# Tuning an antibody Fv against a Burkholderiales peroxiredoxin

The target is a peroxiredoxin from Burkholderiales, possibly a single domain of the full protein. The binding site spans strands bearing aspartates, alanines and an arginine, along with nearby helices and loops.

Target sequence: MVTATRLGKPYCVEIGNGRSVVRSDTHKDGQGGDAGMRPHELLESALAACVCMSIDLAARRAGVTLPACTADVAVDRLDHETGFDIALRFAAPLSHAQQTLVRDAVQASPVARTLGKPIRVRPATIVSG

Starting Fv: VH: QVQLQESGPGLVKPSETLSLTCTVSGFSVSYSFLHWVRQAPGKGLEWLGVINSSGRAEYNTPFTSRLTISVDTSKNQFSLKLSSVTAADTAVYYCARYRQSSGFHWGQGTLVTVSS VL: EIVLTQSPDFQSVTPKEKVTITCRASQSVFDYLHWYQQKPDQSPKLLIKHATTLVSGIPSRFSGSGSGTDFTLTINSLEAEDAATYYCQQSNTFPFTFGQGTKLEIK

The predicted pose of the binder on its target:
């Protein structure tokens, strides 16, 4: 669970879980700033991080050594669905077996599986006072 | 509507730098993998490179020493610079957005002729 | 670099006939193989994505098949408007690459 708290000026928020803190910000209508990642970038970051971790875990479990990996994630908001495009870059070419292992690890990534299910944003509970 | 439009000089002298800008609308350059592709007259399509919003680029191997792709998020534009051009660089140049859901969404293309 | 080799380079065809174009990849691209149509003085148009998925708005006479290294674009009952150059393209690995193209002409 995370808590986001506004930091006075639009639109910067501080987000914490009791152990770690990050900032999020955006520009809209001549207001806001660059004090942190935008909300959709935080969503992209969650997937990018999980994919990197899942690839490391899959390689370790299989006893396979992989070149260093970088993940680029871009959200694609369509009228009827939201997609996430993932580009993986390795420091050296992968064998077919290594490519298969990596693709399976991405598909099995917990955040990827979460995003691959129907998502429901339930109505917010409002507490006054 | 997603739109991409190439702009820049249509004629470039040999040994000079070819410079093109792609202006986009209907989406933010911050949300996409942005590509340049070219096609010499009567020839096939040639992928030049891709850039993301953080300025990380990948270039096709023949172009790594003379191609620079850059992004300007404040202007919603991205650019191509190809140095030391020859007649072999005469082509229609396309900017494009790539999405796995829809493939390349191409600009209209602009012909650049390299001639003395 | 993944080389894509199309066959044939050129084909003159009669309307209403079935046309088959092949694309062979120098190494596996899984299903990250796409087909484009390009008419003179136009930008390429996506027909088939991910080897087999017909793009919305593309006539159902177009279909794709294959995976790995061997792929096929099929046009059932060719129409005059299908005269164009066709390209396969892979998105498995940078650099992205295109086949050399297949030009279709109507007899």

All structures and effects described here come from computation, not experiment. Binder residues are marked VH (heavy chain) or VL (light chain) and are numbered sequentially along each chain. Each step is compared with the working design, the best variant up to that point.

## Step 1: VH Tyr31Arg and VH Tyr98Arg

If we swap in VH Tyr31Arg and VH Tyr98Arg, does the binder hold the target any differently?

Prediction: Yes, its hold weakens. VH Tyr31, in CDR-H1, lies against target Arg38 and hydrogen bonds to it, while VH Tyr98 only grazes target Asp85. The variant cannot be placed reliably on the target. An arginine facing target Arg38 may be repelled, but neither mutation is tested alone. Both tyrosines stay.

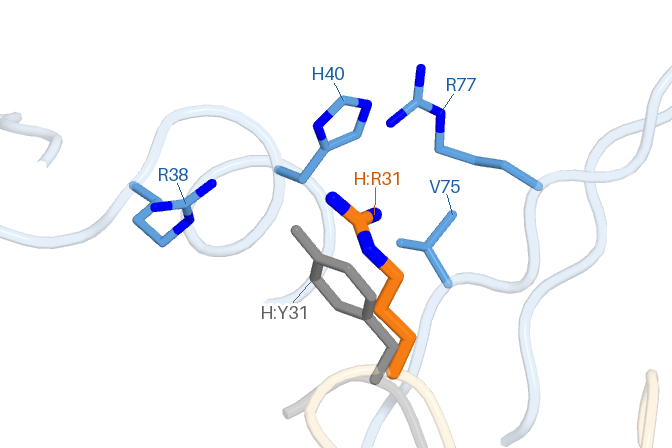
VH Tyr31Arg near target Arg38, His40, Val75 and Arg77, with the old side chain gray, the new one orange and target residues blue. Each close-up shows one of several predicted models, with close polar atoms joined by dashes; the discussion ignores those that don't recur across predictions.

## Step 2: VL Phe30Glu

Is VL Phe30Glu a neutral change as far as binding goes?

Prediction: No, it is detrimental. This CDR-L1 phenylalanine rests on target His96, Gln99 and Arg103, along a helix. With glutamate, no trustworthy binding arrangement emerges. A small, charged group probably cannot replace the ring's broad surface, even with an arginine nearby. VL Phe30 stays.

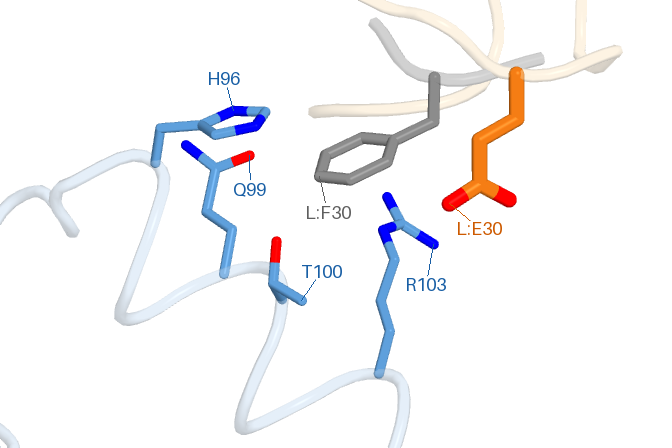
VL Phe30Glu beside target His96, Gln99, Thr100 and Arg103.

## Step 3: VH Phe33Lys and VH Arg99His

Is the version with VH Phe33Lys and VH Arg99His a better binder than the working design?

Prediction: No, it is a poorer one. VH Phe33 covers target Asp72, Ala74 and Ala87, and VH Arg99 forms a salt bridge with target Asp76. The variant's placement is uncertain. Lysine seems ill suited to covering alanines, and histidine is shorter than arginine and mostly uncharged, so either or both could be responsible. Neither is kept.

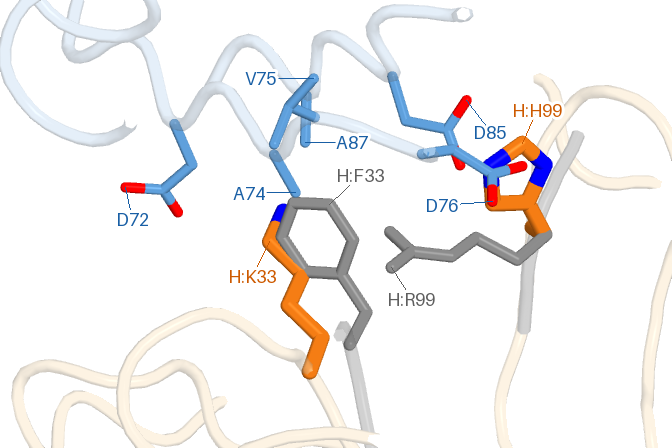
VH Phe33Lys and VH Arg99His, laid onto the earlier design's pose, near target Asp72, Ala74, Asp76 and Ala87.

## Step 4: VH Arg56Tyr

Assume VH Arg56Tyr is introduced. Is binding expected to drop?

Prediction: No, it stays about level. VH Arg56, in CDR-H2, sits against target Arg89, bringing like charges together. Tyrosine keeps the contact without the charge. However, VH Glu58 loses its packing and salt bridge with target Arg89, and VH Arg99 loses its bridge to target Asp76. These losses may offset the relief, and the working design is unchanged.

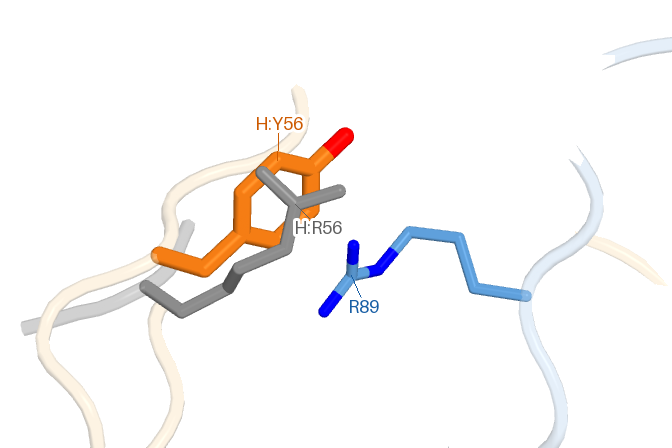
VH Arg56Tyr next to target Arg89.

## Step 5: VL Gln27Thr

Is binding diminished in the VL Gln27Thr variant?

Prediction: No, it is much the same. The CDR-L1 glutamine only brushes target Gln99, and the shorter threonine makes no lasting contact. There appears to be little to lose here. The mutation is not carried forward.

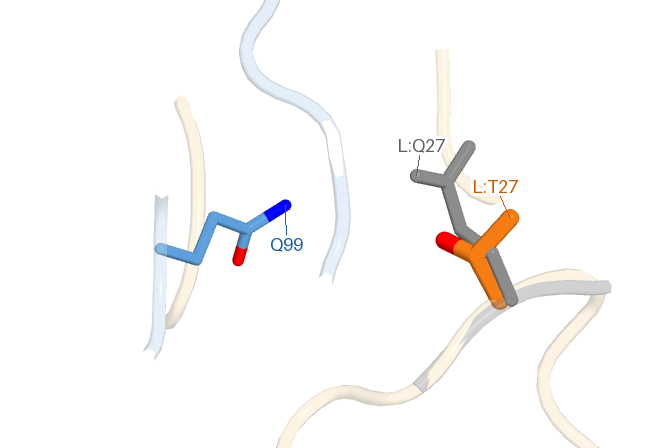
VL Gln27Thr near target Gln99.

## Step 6: VH Asn52Phe

With VH Asn52Phe swapped in, does the binder's grip change?

Prediction: Yes, it holds on better. The CDR-H2 asparagine hydrogen bonds to target Asp72. Phenylalanine packs against that residue instead, and VH Phe33 gains contact with target Asp85. Covering this strand surface with a ring seems to be worth more than a hydrogen bond that water could also supply. VH Phe52 joins the working design.

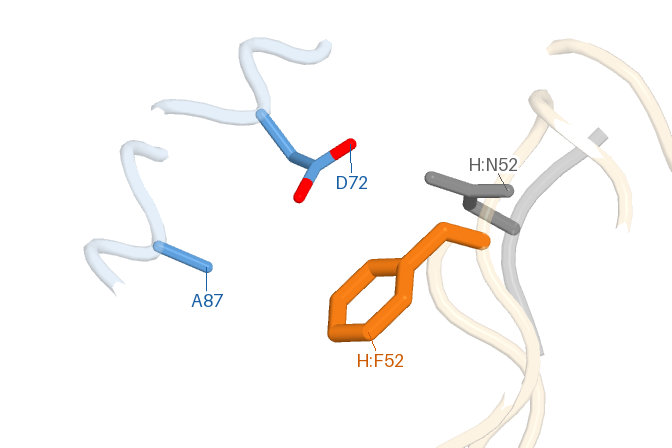
VH Asn52Phe beside target Asp72 and Ala87.

## Step 7: VH Ser54Asp

Is VH Ser54Asp neutral for binding?

Prediction: No, it is beneficial. The serine has no stable partner on the target, whereas aspartate forms a salt bridge with target Arg89. It also comes near the like charge of target Asp72, and VH Glu58 gives up its own bridge to target Arg89. The new pairing apparently outweighs these costs, and VH Asp54 is carried forward.

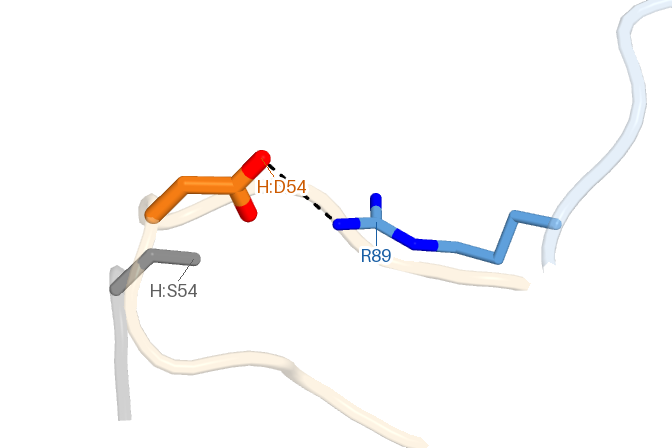
VH Ser54Asp next to target Arg89.

## Step 8: VH Phe52Tyr

Does VH Phe52Tyr make a better binder than the working design?

Prediction: No, it makes a far poorer one. VH Phe52 now lies against target Asp72 and Arg89, and tyrosine touches the same residues. Elsewhere, VL Phe94 loses its contact with target Ala87. The added hydroxyl may be awkward to bury, but the contacts do not fully explain so large a drop. Phenylalanine stays.

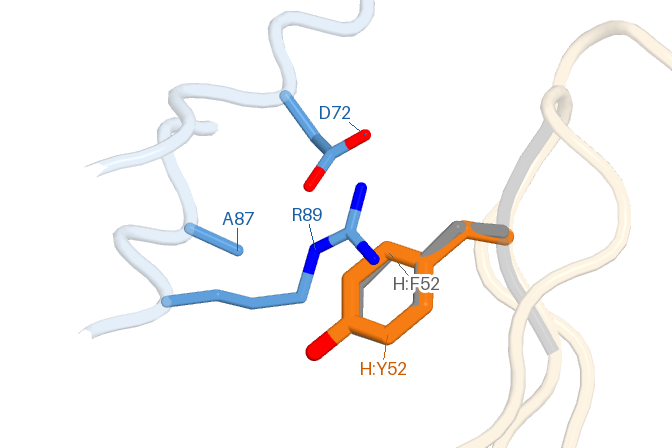
VH Phe52Tyr among target Asp72, Ala87 and Arg89.

## Step 9: VH Phe52Leu

Suppose we introduce VH Phe52Leu. Is binding expected to fall?

Prediction: Yes, it falls. Leucine keeps the contact with target Arg89 but no longer packs against target Asp72, which gains a hydrogen bond from VH Ser53. Taken with asparagine and tyrosine, this suggests that the position favors a side chain that is both broad and nonpolar. VH Phe52 remains.

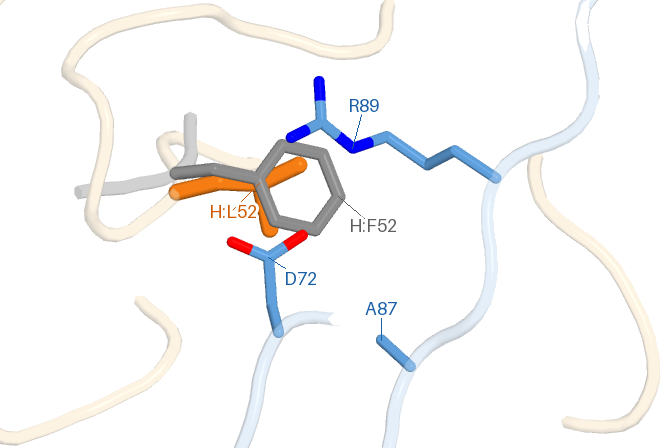
VH Phe52Leu among target Asp72, Ala87 and Arg89.

## Step 10: VH Ser32Ala and VH Arg56Gln

Is binding diminished when VH Ser32Ala and VH Arg56Gln come together?

Prediction: No, it is enhanced. Neither serine nor alanine at VH position 32 contacts the target steadily. VH Arg56 by now only skims target Arg89, as does its glutamine replacement. Packing is lost between VH Glu58 and target Arg89, and between VH Arg99 and target Asp76, so the contacts do not explain the gain.

Removing a positive charge near target Arg89 might help, although tyrosine brings no net gain there in the earlier background of step 4. The alanine might instead influence the shape of CDR-H1. The effects cannot be separated, and both mutations enter the working design.

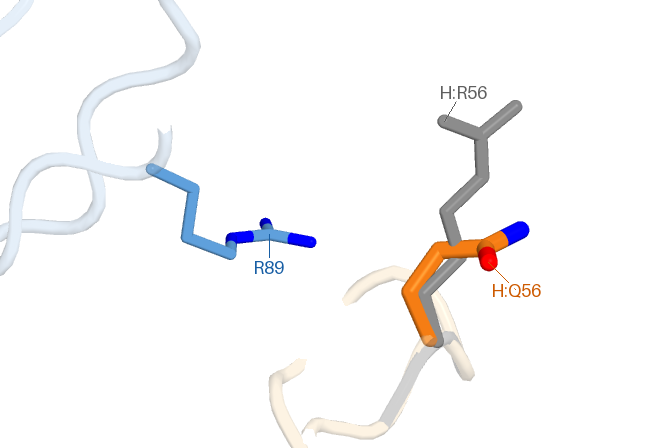
VH Arg56Gln near target Arg89.

## Step 11: VH Ser53Lys and VL Tyr32Asp

If we swap in VH Ser53Lys and VL Tyr32Asp, does the binder hold on any differently?

Prediction: Yes, its hold is far weaker. VH position 53 makes no persistent target contact before or after. VL Tyr32 packs against target Arg103 and hydrogen bonds to it. Aspartate replaces this with a salt bridge, and VL Asp31 also bridges to that arginine, while VL Asn92 loses its backbone hydrogen bond to it.

Charge pairing may be a poor substitute for the ring and hydrogen bonds, though the lysine could share the blame. Neither mutation is kept.

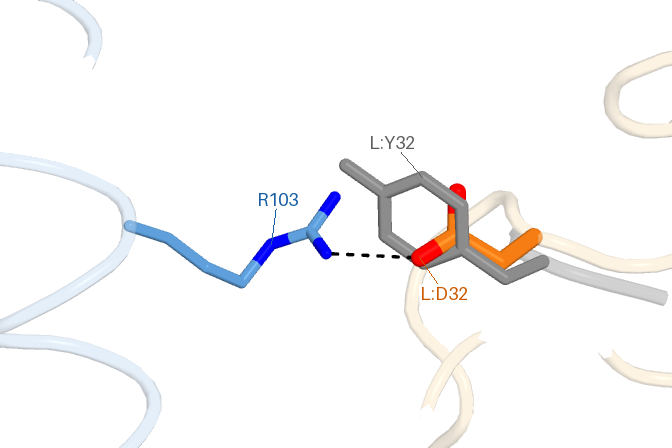
VL Tyr32Asp beside target Arg103.

## Step 12: VH Tyr31Asn

As far as binding goes, is VH Tyr31Asn neutral?

Prediction: Yes, roughly neutral. Asparagine preserves the hydrogen bond to target Arg38 but not the tyrosine's packing, and VH Arg99 settles back against target Asp76. The ring may be dispensable so long as a neutral hydrogen-bonding group remains. The working design keeps VH Tyr31.

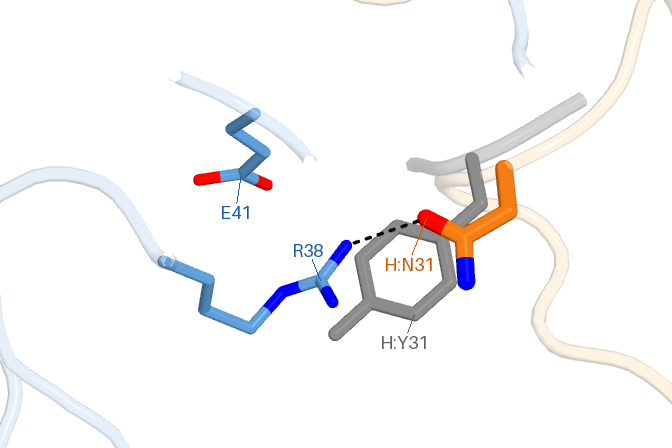
VH Tyr31Asn near target Arg38 and Glu41.

## Step 13: VL Phe30Trp

Is the VL Phe30Trp version a better binder than the working design?

Prediction: No, they are on par. Tryptophan covers target His96, Gln99 and Arg103 just as phenylalanine does, and VH Arg99 regains packing with target Asp76. Set beside the glutamate of step 2, this suggests that the helix favors a ring but gains nothing from a larger one. VL Phe30 stays.

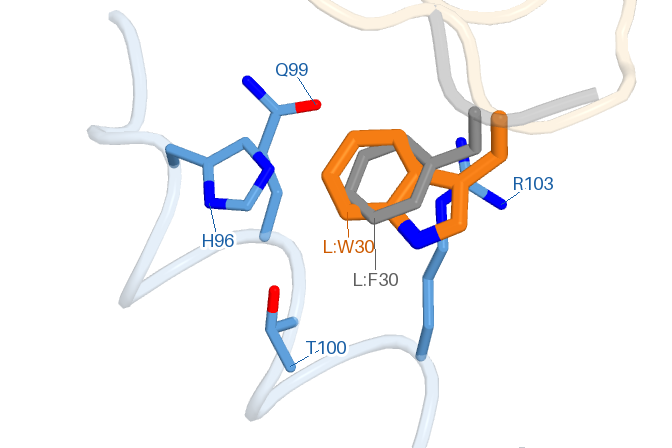
VL Phe30Trp beside target His96, Gln99, Thr100 and Arg103.

## Step 14: VH Gln100Arg

Assume VH Gln100Arg is introduced. Is binding expected to drop?

Prediction: Yes, it drops. Both residues at this CDR-H3 position lie against target Asp85 and make a backbone hydrogen bond with it, and VH Glu58 regains contact with target Arg89. Nothing in these contacts accounts for the decline. The arginine forms no salt bridge, so it may bring a charge into the interface without repaying the cost of shedding water. Glutamine stays.

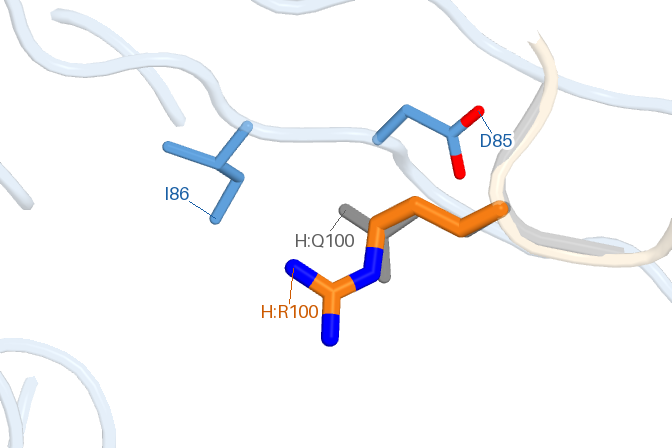
VH Gln100Arg near target Asp85 and Ile86.

## The resulting design

The best design overall is the one from step 10, carrying VH Ser32Ala, Asn52Phe, Ser54Asp and Arg56Gln with VL unchanged. It is predicted to bind far better than the start, and its interface is modelled with moderate confidence.

Final Fv: VH: QVQLQESGPGLVKPSETLSLTCTVSGFSVSYAFLHWVRQAPGKGLEWLGVIFSDGQAEYNTPFTSRLTISVDTSKNQFSLKLSSVTAADTAVYYCARYRQSSGFHWGQGTLVTVSS VL: EIVLTQSPDFQSVTPKEKVTITCRASQSVFDYLHWYQQKPDQSPKLLIKHATTLVSGIPSRFSGSGSGTDFTLTINSLEAEDAATYYCQQSNTFPFTFGQGTKLEIK

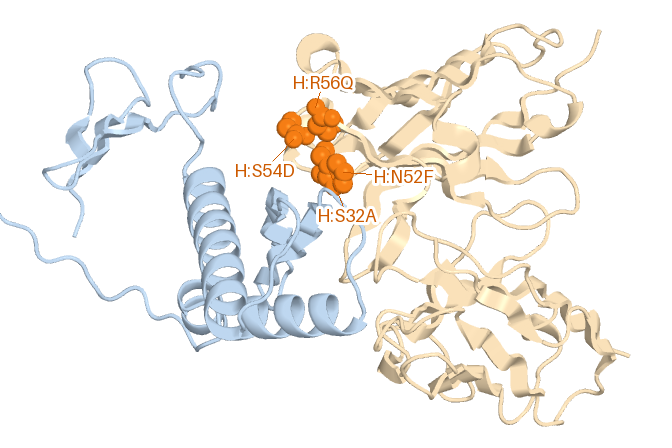
The whole final complex, with the target pale blue, the binder pale orange and side chains that differ from the start as orange spheres.

## What this target wants from a binder

On the strands, the predictions favor phenylalanine at VH 52, against target Asp72 and Arg89, and aspartate at VH 54, paired with target Arg89. VH Ala32 and Gln56 are favored as a pair. The model also has VH Phe33 covering target Asp72, Ala74 and Ala87, VL Phe94 on target Ala87, and VH Arg99 and Ser101 engaging target Asp76, though none of these is tested alone. At VH 100, beside target Asp85, glutamine is preferred to arginine.

Along the helix, the predictions favor an aromatic ring at VL 30, with VL Tyr32 bonding to target Arg103 and VL Asn92 to target Gln99 and Arg103. Target Arg38 accepts a neutral hydrogen-bonding partner at VH 31, either tyrosine or asparagine.

The predictions argue against asparagine, leucine and especially tyrosine at VH 52. They also argue against trading interface rings for charged side chains: every variant that does so is predicted to bind worse, even when an opposite charge lies close by on the target.